# Antibody Fv design against a Pseudomonas helix-hairpin-helix protein

The target is a helix-hairpin-helix DNA-binding motif class 1 domain-containing protein from Pseudomonas, possibly a single domain of it.

Target sequence (residues unprefixed): MRFIWIVTLLALLSPWAGACEPSAIAATKPADPAPLNINVADATALQRLRGIGAVKAQAIVDHRQAHGAFASVDELLEVKGIGKALLQRNRELLSVD

Starting Fv (heavy chain H:, light chain L:, each numbered sequentially): VH: QVQLQQSGAELARPGASVKLSCKASGYTFTDYDISWVKQRTGQGLEWIGENNIFFDYTYHNEKFRGKATLTADKSSSTAYVQLSSLTSEDSAVYFCARIDSPLSLDYWGQGTLVTVSA VL: DVLMTQTPLSLPVSLGDQASISCRSSQSLVDGDGDNLLEWYLQKPGQSPKLLIYKASNRASGVPDRFSGSGSGTDFTLKISRVEAEDLGVYYCFQGLHDPPTFGGGTKLEIK

In silico complex, binder last:
Amino acid sequence: MRFIWIVTLLALLSPWAGACEPSAIAATKPADPAPLNINVADATALQRLRGIGAVKAQAIVDHRQAHGAFASVDELLEVKGIGKALLQRNRELLSVD
Amino acid sequence: QVQLQQSGAELARPGASVKLSCKASGYTFTDYDISWVKQRTGQGLEWIGENNIFFDYTYHNEKFRGKATLTADKSSSTAYVQLSSLTSEDSAVYFCARIDSPLSLDYWGQGTLVTVSA
Amino acid sequence: DVLMTQTPLSLPVSLGDQASISCRSSQSLVDGDGDNLLEWYLQKPGQSPKLLIYKASNRASGVPDRFSGSGSGTDFTLKISRVEAEDLGVYYCFQGLHDPPTFGGGTKLEIK
């Protein structure tokens, strides 16, 4: 279990080791793992999501290729086989950016 | 030859904690989630929670929130459940099981008996 | 939580009999693809559960064809055409579509 938050506004500070560099993400391992970006993830990575097998993973990839990038995670509901229960179960693991 | 090998039986006193292990072999550990299931003696099965190994993310049954903490160690291909503040109601066999797509528990460990007695 | 109600709780049979076990869910188990995400597990005495049926009607690898699953929506049935001694134990239905995943209460298949 690992969440990696990509926190663009909080790219910050370091701490406790005393090594300071403004570009460093000295900071840190995020407390939560970063979400999976559904606009760049390949079908193999998408299959690591709960309830997403090869067919649904490929459907996500095909949808973004045919219709362009998802503007929000909720747009996954437009993909065949992706219902509200499945989306809500995975929501915290997903991002569009 | 998928195997889930669980740790040995535990005898504990009320209020203590125990940590049970489930070592996976025969497959790529990060490709599959691990669920934990409780079975009290002579009773049915309860789903405790699930660890998504790839994302390091845990799904919990609200009934077990605060009771069971699920973790995993990718380097040793081992999943863990820690049971805290033990009471006699925690006396049970605890199974780990691998989740396959779509949501099948396709391989199970042999179970670990936890006995809590004063 | 989705309630999974199994009937009967105990099913005494003679070897060679047909057996039928019912599972009813409090919510539909149909997913976005139209699949019925209902599974059956058998727990033999002293063993861990084993997957028998997935998606309501598909036999898992190595499961004999005397086991068949059927049903849709909220009502599901497991049938055993000719019970053998190795089939004795407790049968559980299971759903993982809705959180939290839940098991039925079990049906004990036993000799009369």

All structures and changes in binding described here come from computation, not experiment.

Candidate 1. H:E50T, H:N52S and L:P101K greatly reduce predicted binding relative to the starting design, which remains the running best. Originally, H:Glu50 forms a salt bridge with target Arg50, H:Asn52 hydrogen-bonds to the Arg48 backbone, and L:Pro101 grazes Arg50. The variant cannot be placed reliably. Removing an acid and adding a lysine near an arginine is a plausible cause.

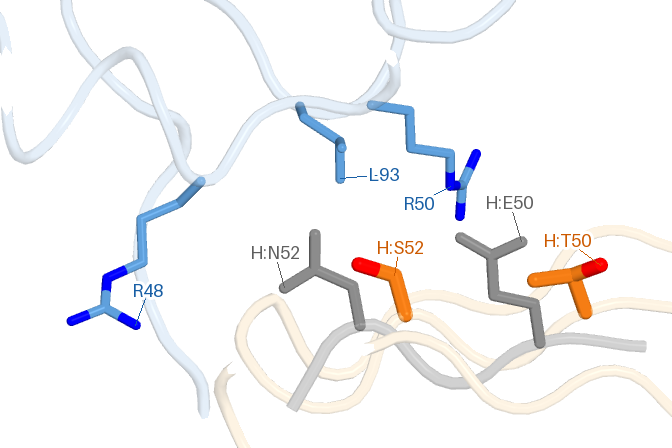
H:N52S and H:E50T with target Arg48, Arg50 and Leu93; in close-ups, old side chains are gray, new ones orange and target residues blue. The close-ups each come from a single predicted structure, whose polar contacts are dashed; the description keeps to bonds found in a majority of the models.

Candidate 2. With L:G32A and L:H98Y, predicted binding is improved. The added methyl of L:Ala32 turns a faint contact with Gly81 into packing, while L:Tyr98 rests on Ala85, where the histidine only brushed Arg89. Better coverage of these small target residues may outweigh the loss of the salt bridge between L:Asp31 and Lys56. Both mutations enter the running best.

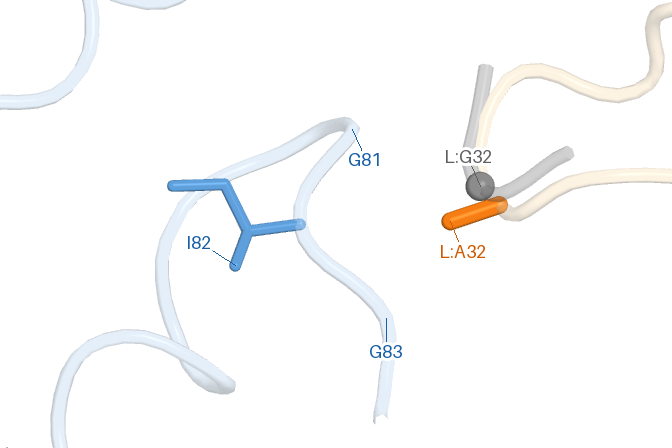
L:G32A beside target Gly81, Ile82 and Gly83.

Candidate 3. The pair H:D56S and H:P102T is predicted to be advantageous and is carried forward. H:Ser56 just reaches Pro33, whereas the aspartate had no stable contact, and H:Thr102 gives up the proline's light touch on Gly51. Nearby, H:Leu103 regains packing against Gly51, but H:Tyr57 and H:Tyr59 lose hydrogen bonds. The contacts do not clearly explain the gain.

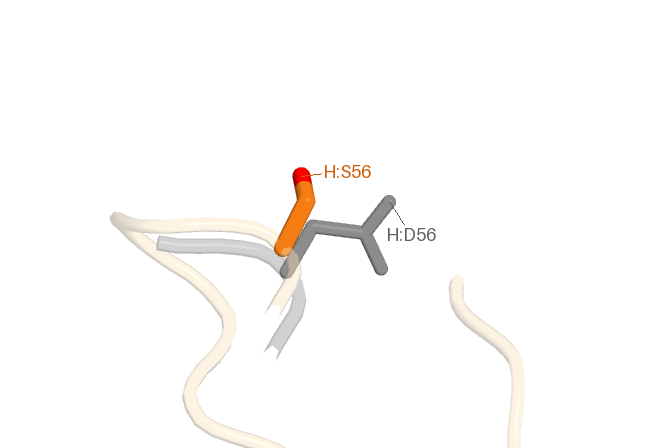
H:D56S, with no target residue close enough to be drawn.

Candidate 4. H:D33H together with L:D33N leaves predicted binding essentially unchanged. H:His33 hydrogen-bonds to the Arg48 backbone and lies against Arg50, both of which the aspartate hardly reached. L:Asn33, being neutral, loses the salt bridge to Lys56. The gain and loss may cancel, and the running best stays as it is.

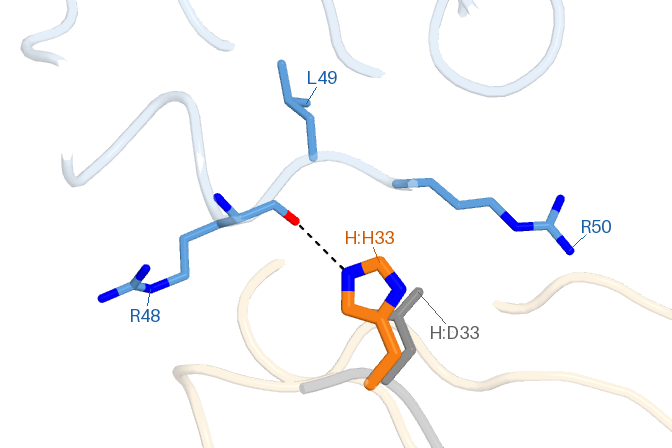
H:D33H with target Arg48, Leu49 and Arg50.

Candidate 5. Combining H:D33I, H:F55N and L:G96D is predicted to be severely damaging. H:Ile33 packs against Arg50, and L:Asp96 replaces a backbone hydrogen bond to Arg89 with salt bridges to Arg50 and Arg89. However, H:Phe55 had nestled among Leu36, Arg48, Leu49 and Leu93, and the small, polar asparagine largely vacates this patch. The pose shifts, and H:Tyr59 and L:Leu97 lose their hydrogen bonds to Arg89. New charge pairs apparently cannot offset these losses.

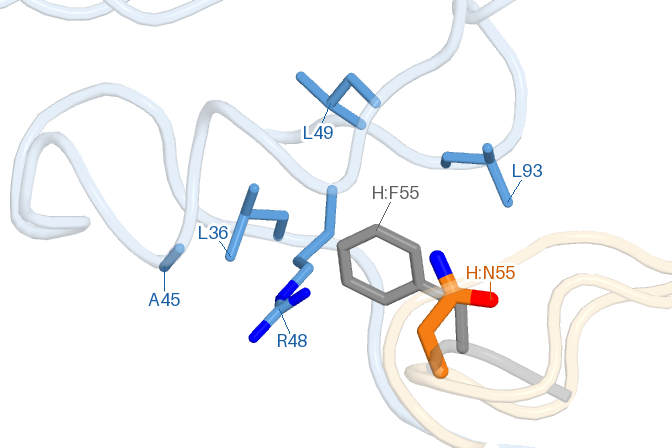
H:F55N with target Leu36, Ala45, Arg48, Leu49 and Leu93.

Candidate 6. H:D31G and H:D33H are predicted to be tolerated, without displacing the running best. Glycine removes the packing and salt bridge that H:Asp31 makes with Arg48 in CDR-H1. H:His33 again engages the Arg48 backbone and Arg50, and H:Tyr57 recovers a hydrogen bond to Glu92. The salt bridge therefore seems dispensable, at least with the histidine present.

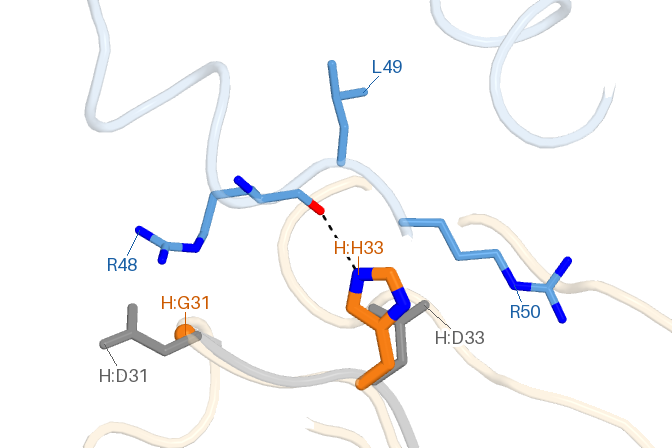
H:D33H and H:D31G with target Arg48, Leu49 and Arg50.

Candidate 7. Predicted binding is about the same after H:Y57A and L:N36S, so neither is adopted here. Trimming H:Tyr57 removes its packing against Glu92 and Leu93, and L:36 makes no lasting target contact in either form. Elsewhere, Arg89 loses its hydrogen bond with H:Tyr59 but gains a salt bridge with H:Glu50, which may compensate for the missing ring.

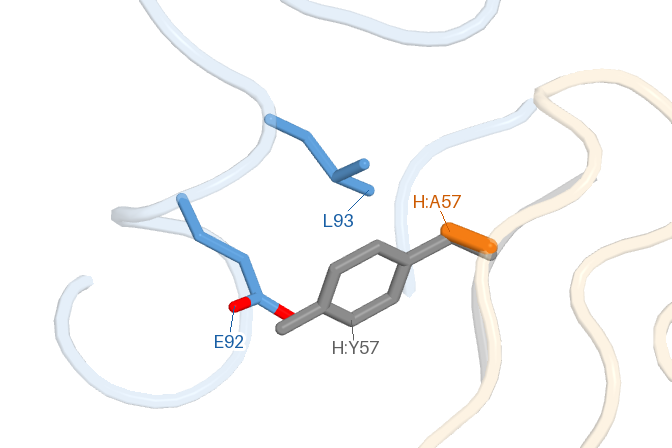
H:Y57A next to target Glu92 and Leu93.

Candidate 8. H:D33H, H:Y57A and L:D33N improve predicted binding and give a new running best. H:His33 makes its contacts with Arg48 and Arg50, H:Ala57 only skims Glu92 and Leu93, and L:Asn33 trades the Lys56 salt bridge for a hydrogen bond to the Gly81 backbone. The pose shifts: H:Glu50 now pairs with Arg89 as well as Arg50, H:Tyr59 moves its packing from Arg50 to Arg89, and L:Asp31 takes over Lys56. This design differs from candidate 4 only by H:Y57A, suggesting that, in this background, removing the ring lets the Fv settle more favorably.

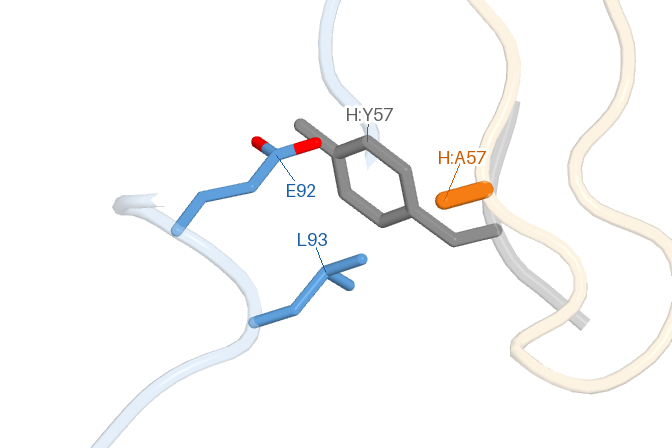
H:Y57A with target Glu92 and Leu93.

Candidate 9. H:F54L with L:N33S sharply reduces predicted binding. In the running best, H:Phe54 lies against Arg48 and L:Asn33 bonds to the Gly81 backbone. The variant has no dependable pose, so its contacts are unknown. Leucine lacks the aromatic face that suits an arginine, and serine may be too short to reach Gly81; either could contribute.

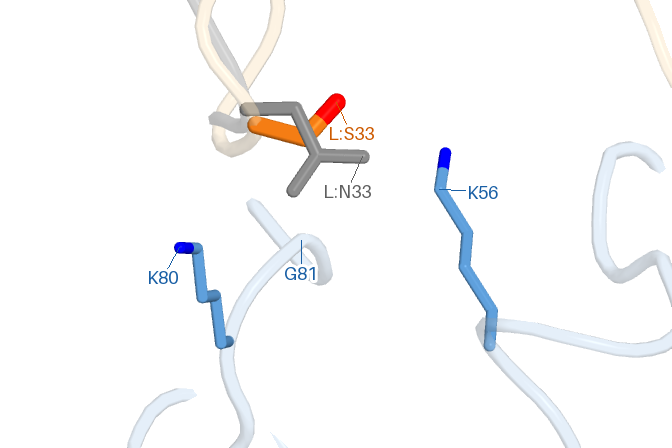
L:N33S, laid onto the earlier design's pose, with target Lys56, Lys80 and Gly81.

Candidate 10. A large reduction in predicted binding follows H:F54N, L:G96R and L:Y98L. These remove the rings that cover Arg48 and Ala85 and replace L:Gly96, whose backbone now hydrogen-bonds to Arg50. No trustworthy complex emerges. An arginine at L:96 would bring bulk and positive charge close to Arg50 and Arg89, although its effect cannot be separated from the others.

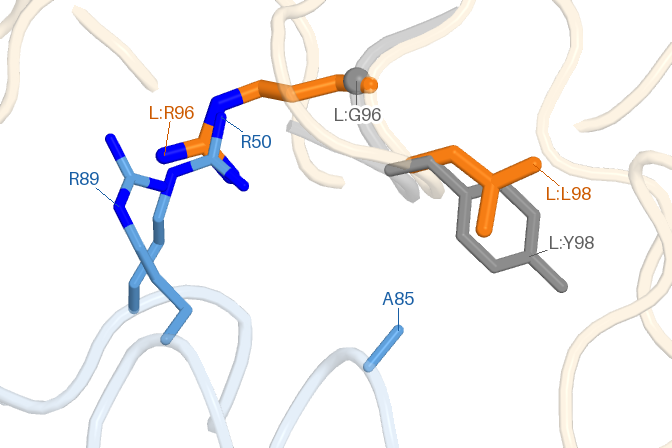
L:G96R and L:Y98L, laid onto the earlier design's pose, with target Arg50, Ala85 and Arg89.

Candidate 11. H:S56D, H:S104T and L:N33D are predicted to be damaging. Neither H:Asp56 nor H:Thr104 holds a target contact, though the former H:Ser56 sat lightly against Asp32, an unfavorable neighbor for an acid. L:Asp33 exchanges the Gly81 hydrogen bond for the Lys56 salt bridge. The pose shifts and several earlier contacts return, while H:Glu50 and H:Tyr59 lose their hold on Arg89. This seems to undo the rearrangement of candidate 8, which remains the running best.

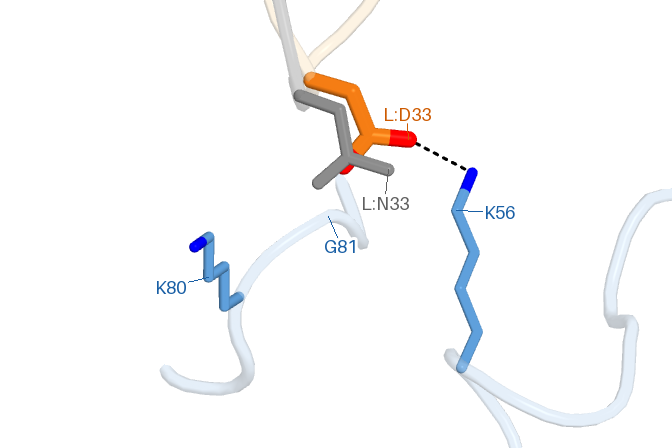
L:N33D with target Lys56, Lys80 and Gly81.

Candidate 12. With H:F55L, H:L103T and L:G96R, predicted binding is heavily reduced. The variant finds no convincing placement. Leucine is hydrophobic but may not fill the patch around Leu36 and Leu49 as H:Phe55 does. Threonine offers less nonpolar surface than H:Leu103 presents to Arg50 and Gly51, and L:Arg96 again puts a positive charge where the glycine backbone met Arg50.

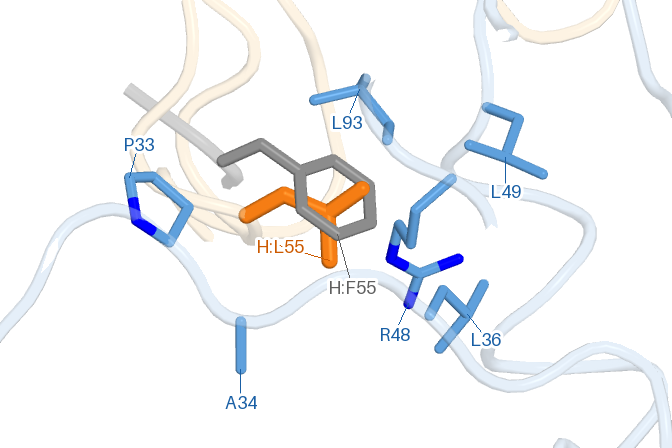
H:F55L with target Pro33, Ala34, Leu36, Arg48, Leu49 and Leu93.

Candidate 13. H:E50Q, H:F55V and H:Y59W are predicted to be highly damaging. Glutamine cannot reproduce the salt bridges from H:Glu50 to Arg50 and Arg89. Valine has far less reach than H:Phe55 into the leucine patch, and tryptophan lacks the hydroxyl of H:Tyr59, a residue that packs against Arg89 and hydrogen-bonds to Glu92. With the variant's pose unresolved, any of these could be responsible.

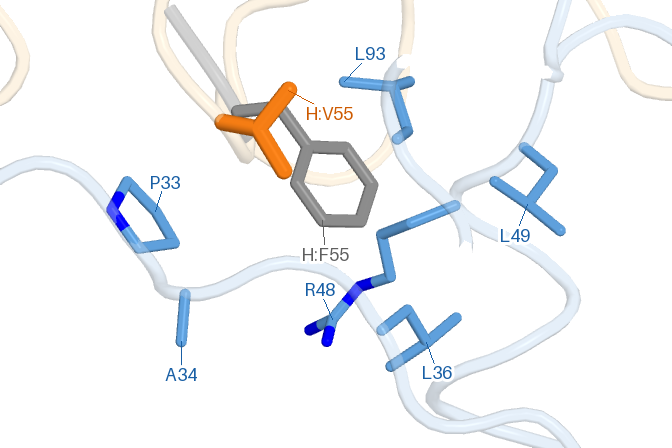
H:F55V, laid onto the earlier design's pose, with target Pro33, Ala34, Leu36, Arg48, Leu49 and Leu93.

Candidate 14. Predicted binding is greatly reduced by H:T30H, H:S101N and L:Y98N. H:His30 only grazes Arg48, as the threonine did, and H:Asn101 fits more closely against Ile52 and Gly53 than serine. L:Asn98, however, abandons the tyrosine's contact with Ala85, and neighboring L:Asp99 stops packing against Arg89. The weakened CDR-L3 contacts are the likeliest explanation.

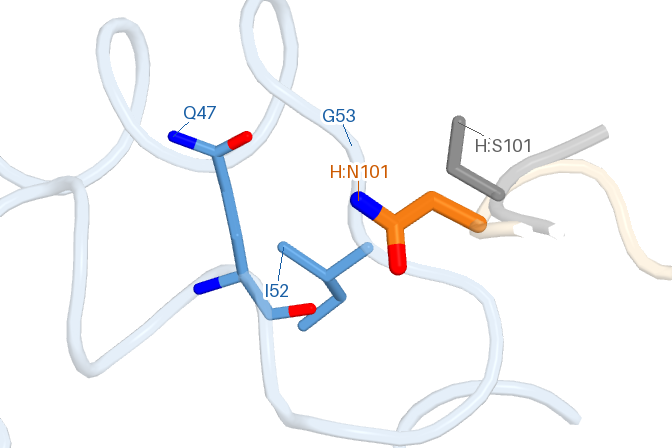
H:S101N, with the old binder laid onto the new pose, beside target Gln47, Ile52 and Gly53.

Candidate 15. H:I99T, H:D100N and L:N36S improve predicted binding, and all join the running best. None of the new residues holds a steady target contact, and of the old ones only H:Ile99 brushed Arg50. Elsewhere, framework H:Trp47 and H:Tyr59 gain packing against Ile25 in a target strand, while L:Asp31 loses Lys56. The benefit is presumably indirect, perhaps through loop shape, and cannot be assigned to one mutation.

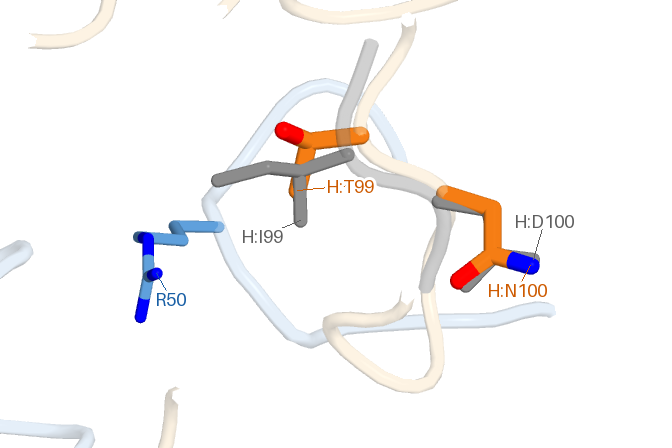
H:I99T and H:D100N with target Arg50.

Candidate 16. The set H:H33L, H:S101R and L:D31A is predicted to be tolerated but is not adopted. H:Leu33 keeps the packing against Arg50 but cannot make the histidine's hydrogen bond to Arg48. The long H:Arg101 side chain extends over Ile52 and Gly53 and bonds to the Gln47 backbone, while L:Ala31 drops a marginal contact with Lys56. The CDR-H3 gains may be offset by the missing Arg48 bond and by H:Trp47 leaving Ile25.

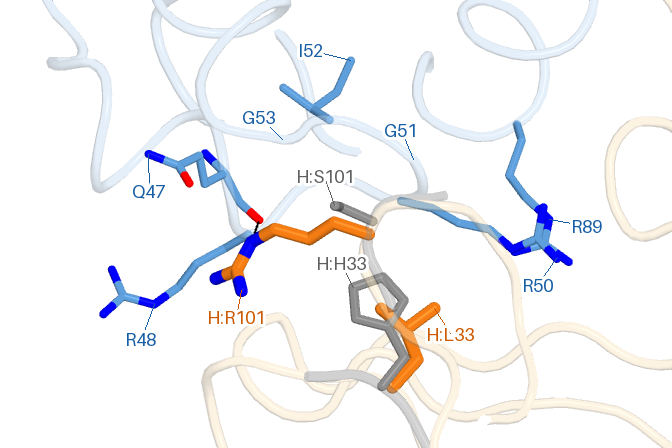
H:S101R and H:H33L with target Gln47, Arg48, Arg50, Gly51, Ile52, Gly53 and Arg89.

Candidate 17. H:H33D, H:A57R and L:N33D reduce predicted binding substantially. Where alanine made only light contacts, H:Arg57 forms a salt bridge with Asp32 and hydrogen bonds to the Pro33 and Glu92 backbones. L:Asp33 recovers Lys56, but H:Asp33 loses the histidine's grip on Arg48 and Arg50. The pose shifts, and H:Trp47 and H:Tyr59 both leave Ile25. Attractive local contacts seem to come at the expense of the overall fit.

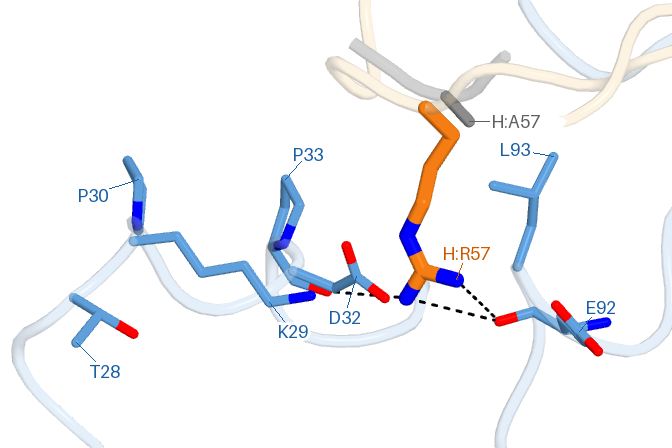
H:A57R with target Thr28, Lys29, Pro30, Asp32, Pro33, Glu92 and Leu93.

Candidate 18. H:L103I, L:G96S and L:Y98L are predicted to be strongly damaging. H:Ile103 keeps Gly51 but lets go of Arg50, the backbone hydrogen bond at L:96 moves from Arg50 to Arg89, and L:Leu98 no longer covers Ala85. In the shifted pose, H:Glu50 loses its Arg89 salt bridge and H:Trp47 loses Ile25. Even modest substitutions appear able to unseat the contacts around these arginines.

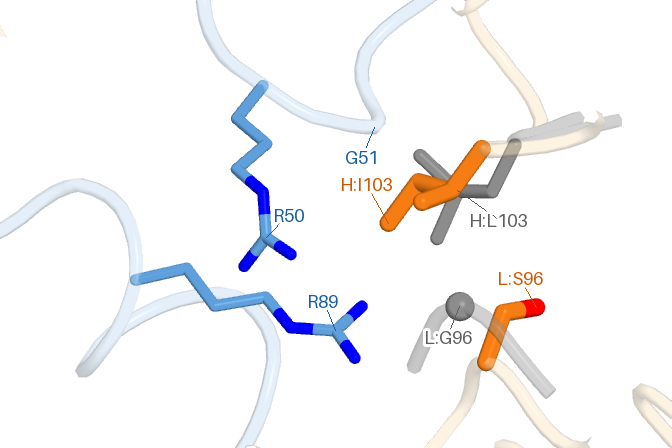
H:L103I and L:G96S with target Arg50, Gly51 and Arg89.

The best design overall is candidate 15, with a confidently modelled interface and greatly improved predicted binding over the start. It carries H:D33H, H:D56S, H:Y57A, H:I99T, H:D100N, H:P102T, L:G32A, L:D33N, L:N36S and L:H98Y.

Final sequence: VH: QVQLQQSGAELARPGASVKLSCKASGYTFTDYHISWVKQRTGQGLEWIGENNIFFSATYHNEKFRGKATLTADKSSSTAYVQLSSLTSEDSAVYFCARTNSTLSLDYWGQGTLVTVSA VL: DVLMTQTPLSLPVSLGDQASISCRSSQSLVDANGDSLLEWYLQKPGQSPKLLIYKASNRASGVPDRFSGSGSGTDFTLKISRVEAEDLGVYYCFQGLYDPPTFGGGTKLEIK

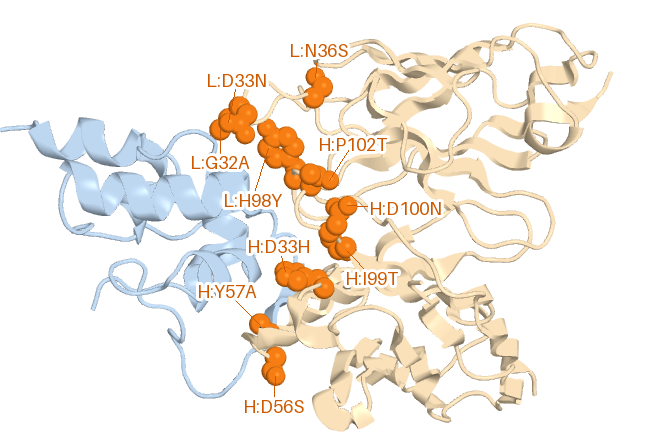
The whole final complex, with the target pale blue, the binder pale orange and side chains that differ from the start as orange spheres.

The predictions favor a binder that surrounds target Arg48, Arg50 and Arg89 with acids, rings and backbone hydrogen bonds. H:Glu50 pairs with Arg50 and Arg89, supported by L:Asp99 at Arg89 and by H:Leu103 and the L:Gly96 backbone at Arg50. Arg48 takes an aromatic at H:54 and hydrogen bonds to its backbone from H:Asn52 and H:His33, though the histidine appears replaceable. Phenylalanine at H:55 suits the Leu36, Leu49 and Leu93 patch, tyrosine at L:98 covers Ala85, and alanine at L:32 fits against Gly81 and Ile82. H:Tyr59 spans Arg89, Glu92 and the strand containing Ile25, which also meets H:Trp47 and the backbones of H:Thr58 and H:His60.

The predictions also favor a small residue at H:57 and neutral residues at H:56 and L:33, while salt bridges to Lys56 seem unnecessary. They argue against neutralizing H:Glu50, adding a side chain at L:96, or replacing the rings at H:54, H:55 and L:98, although each of these was tried only alongside other mutations. Extra salt bridges appear to be a poor trade when they come with a shift that disrupts the existing packing.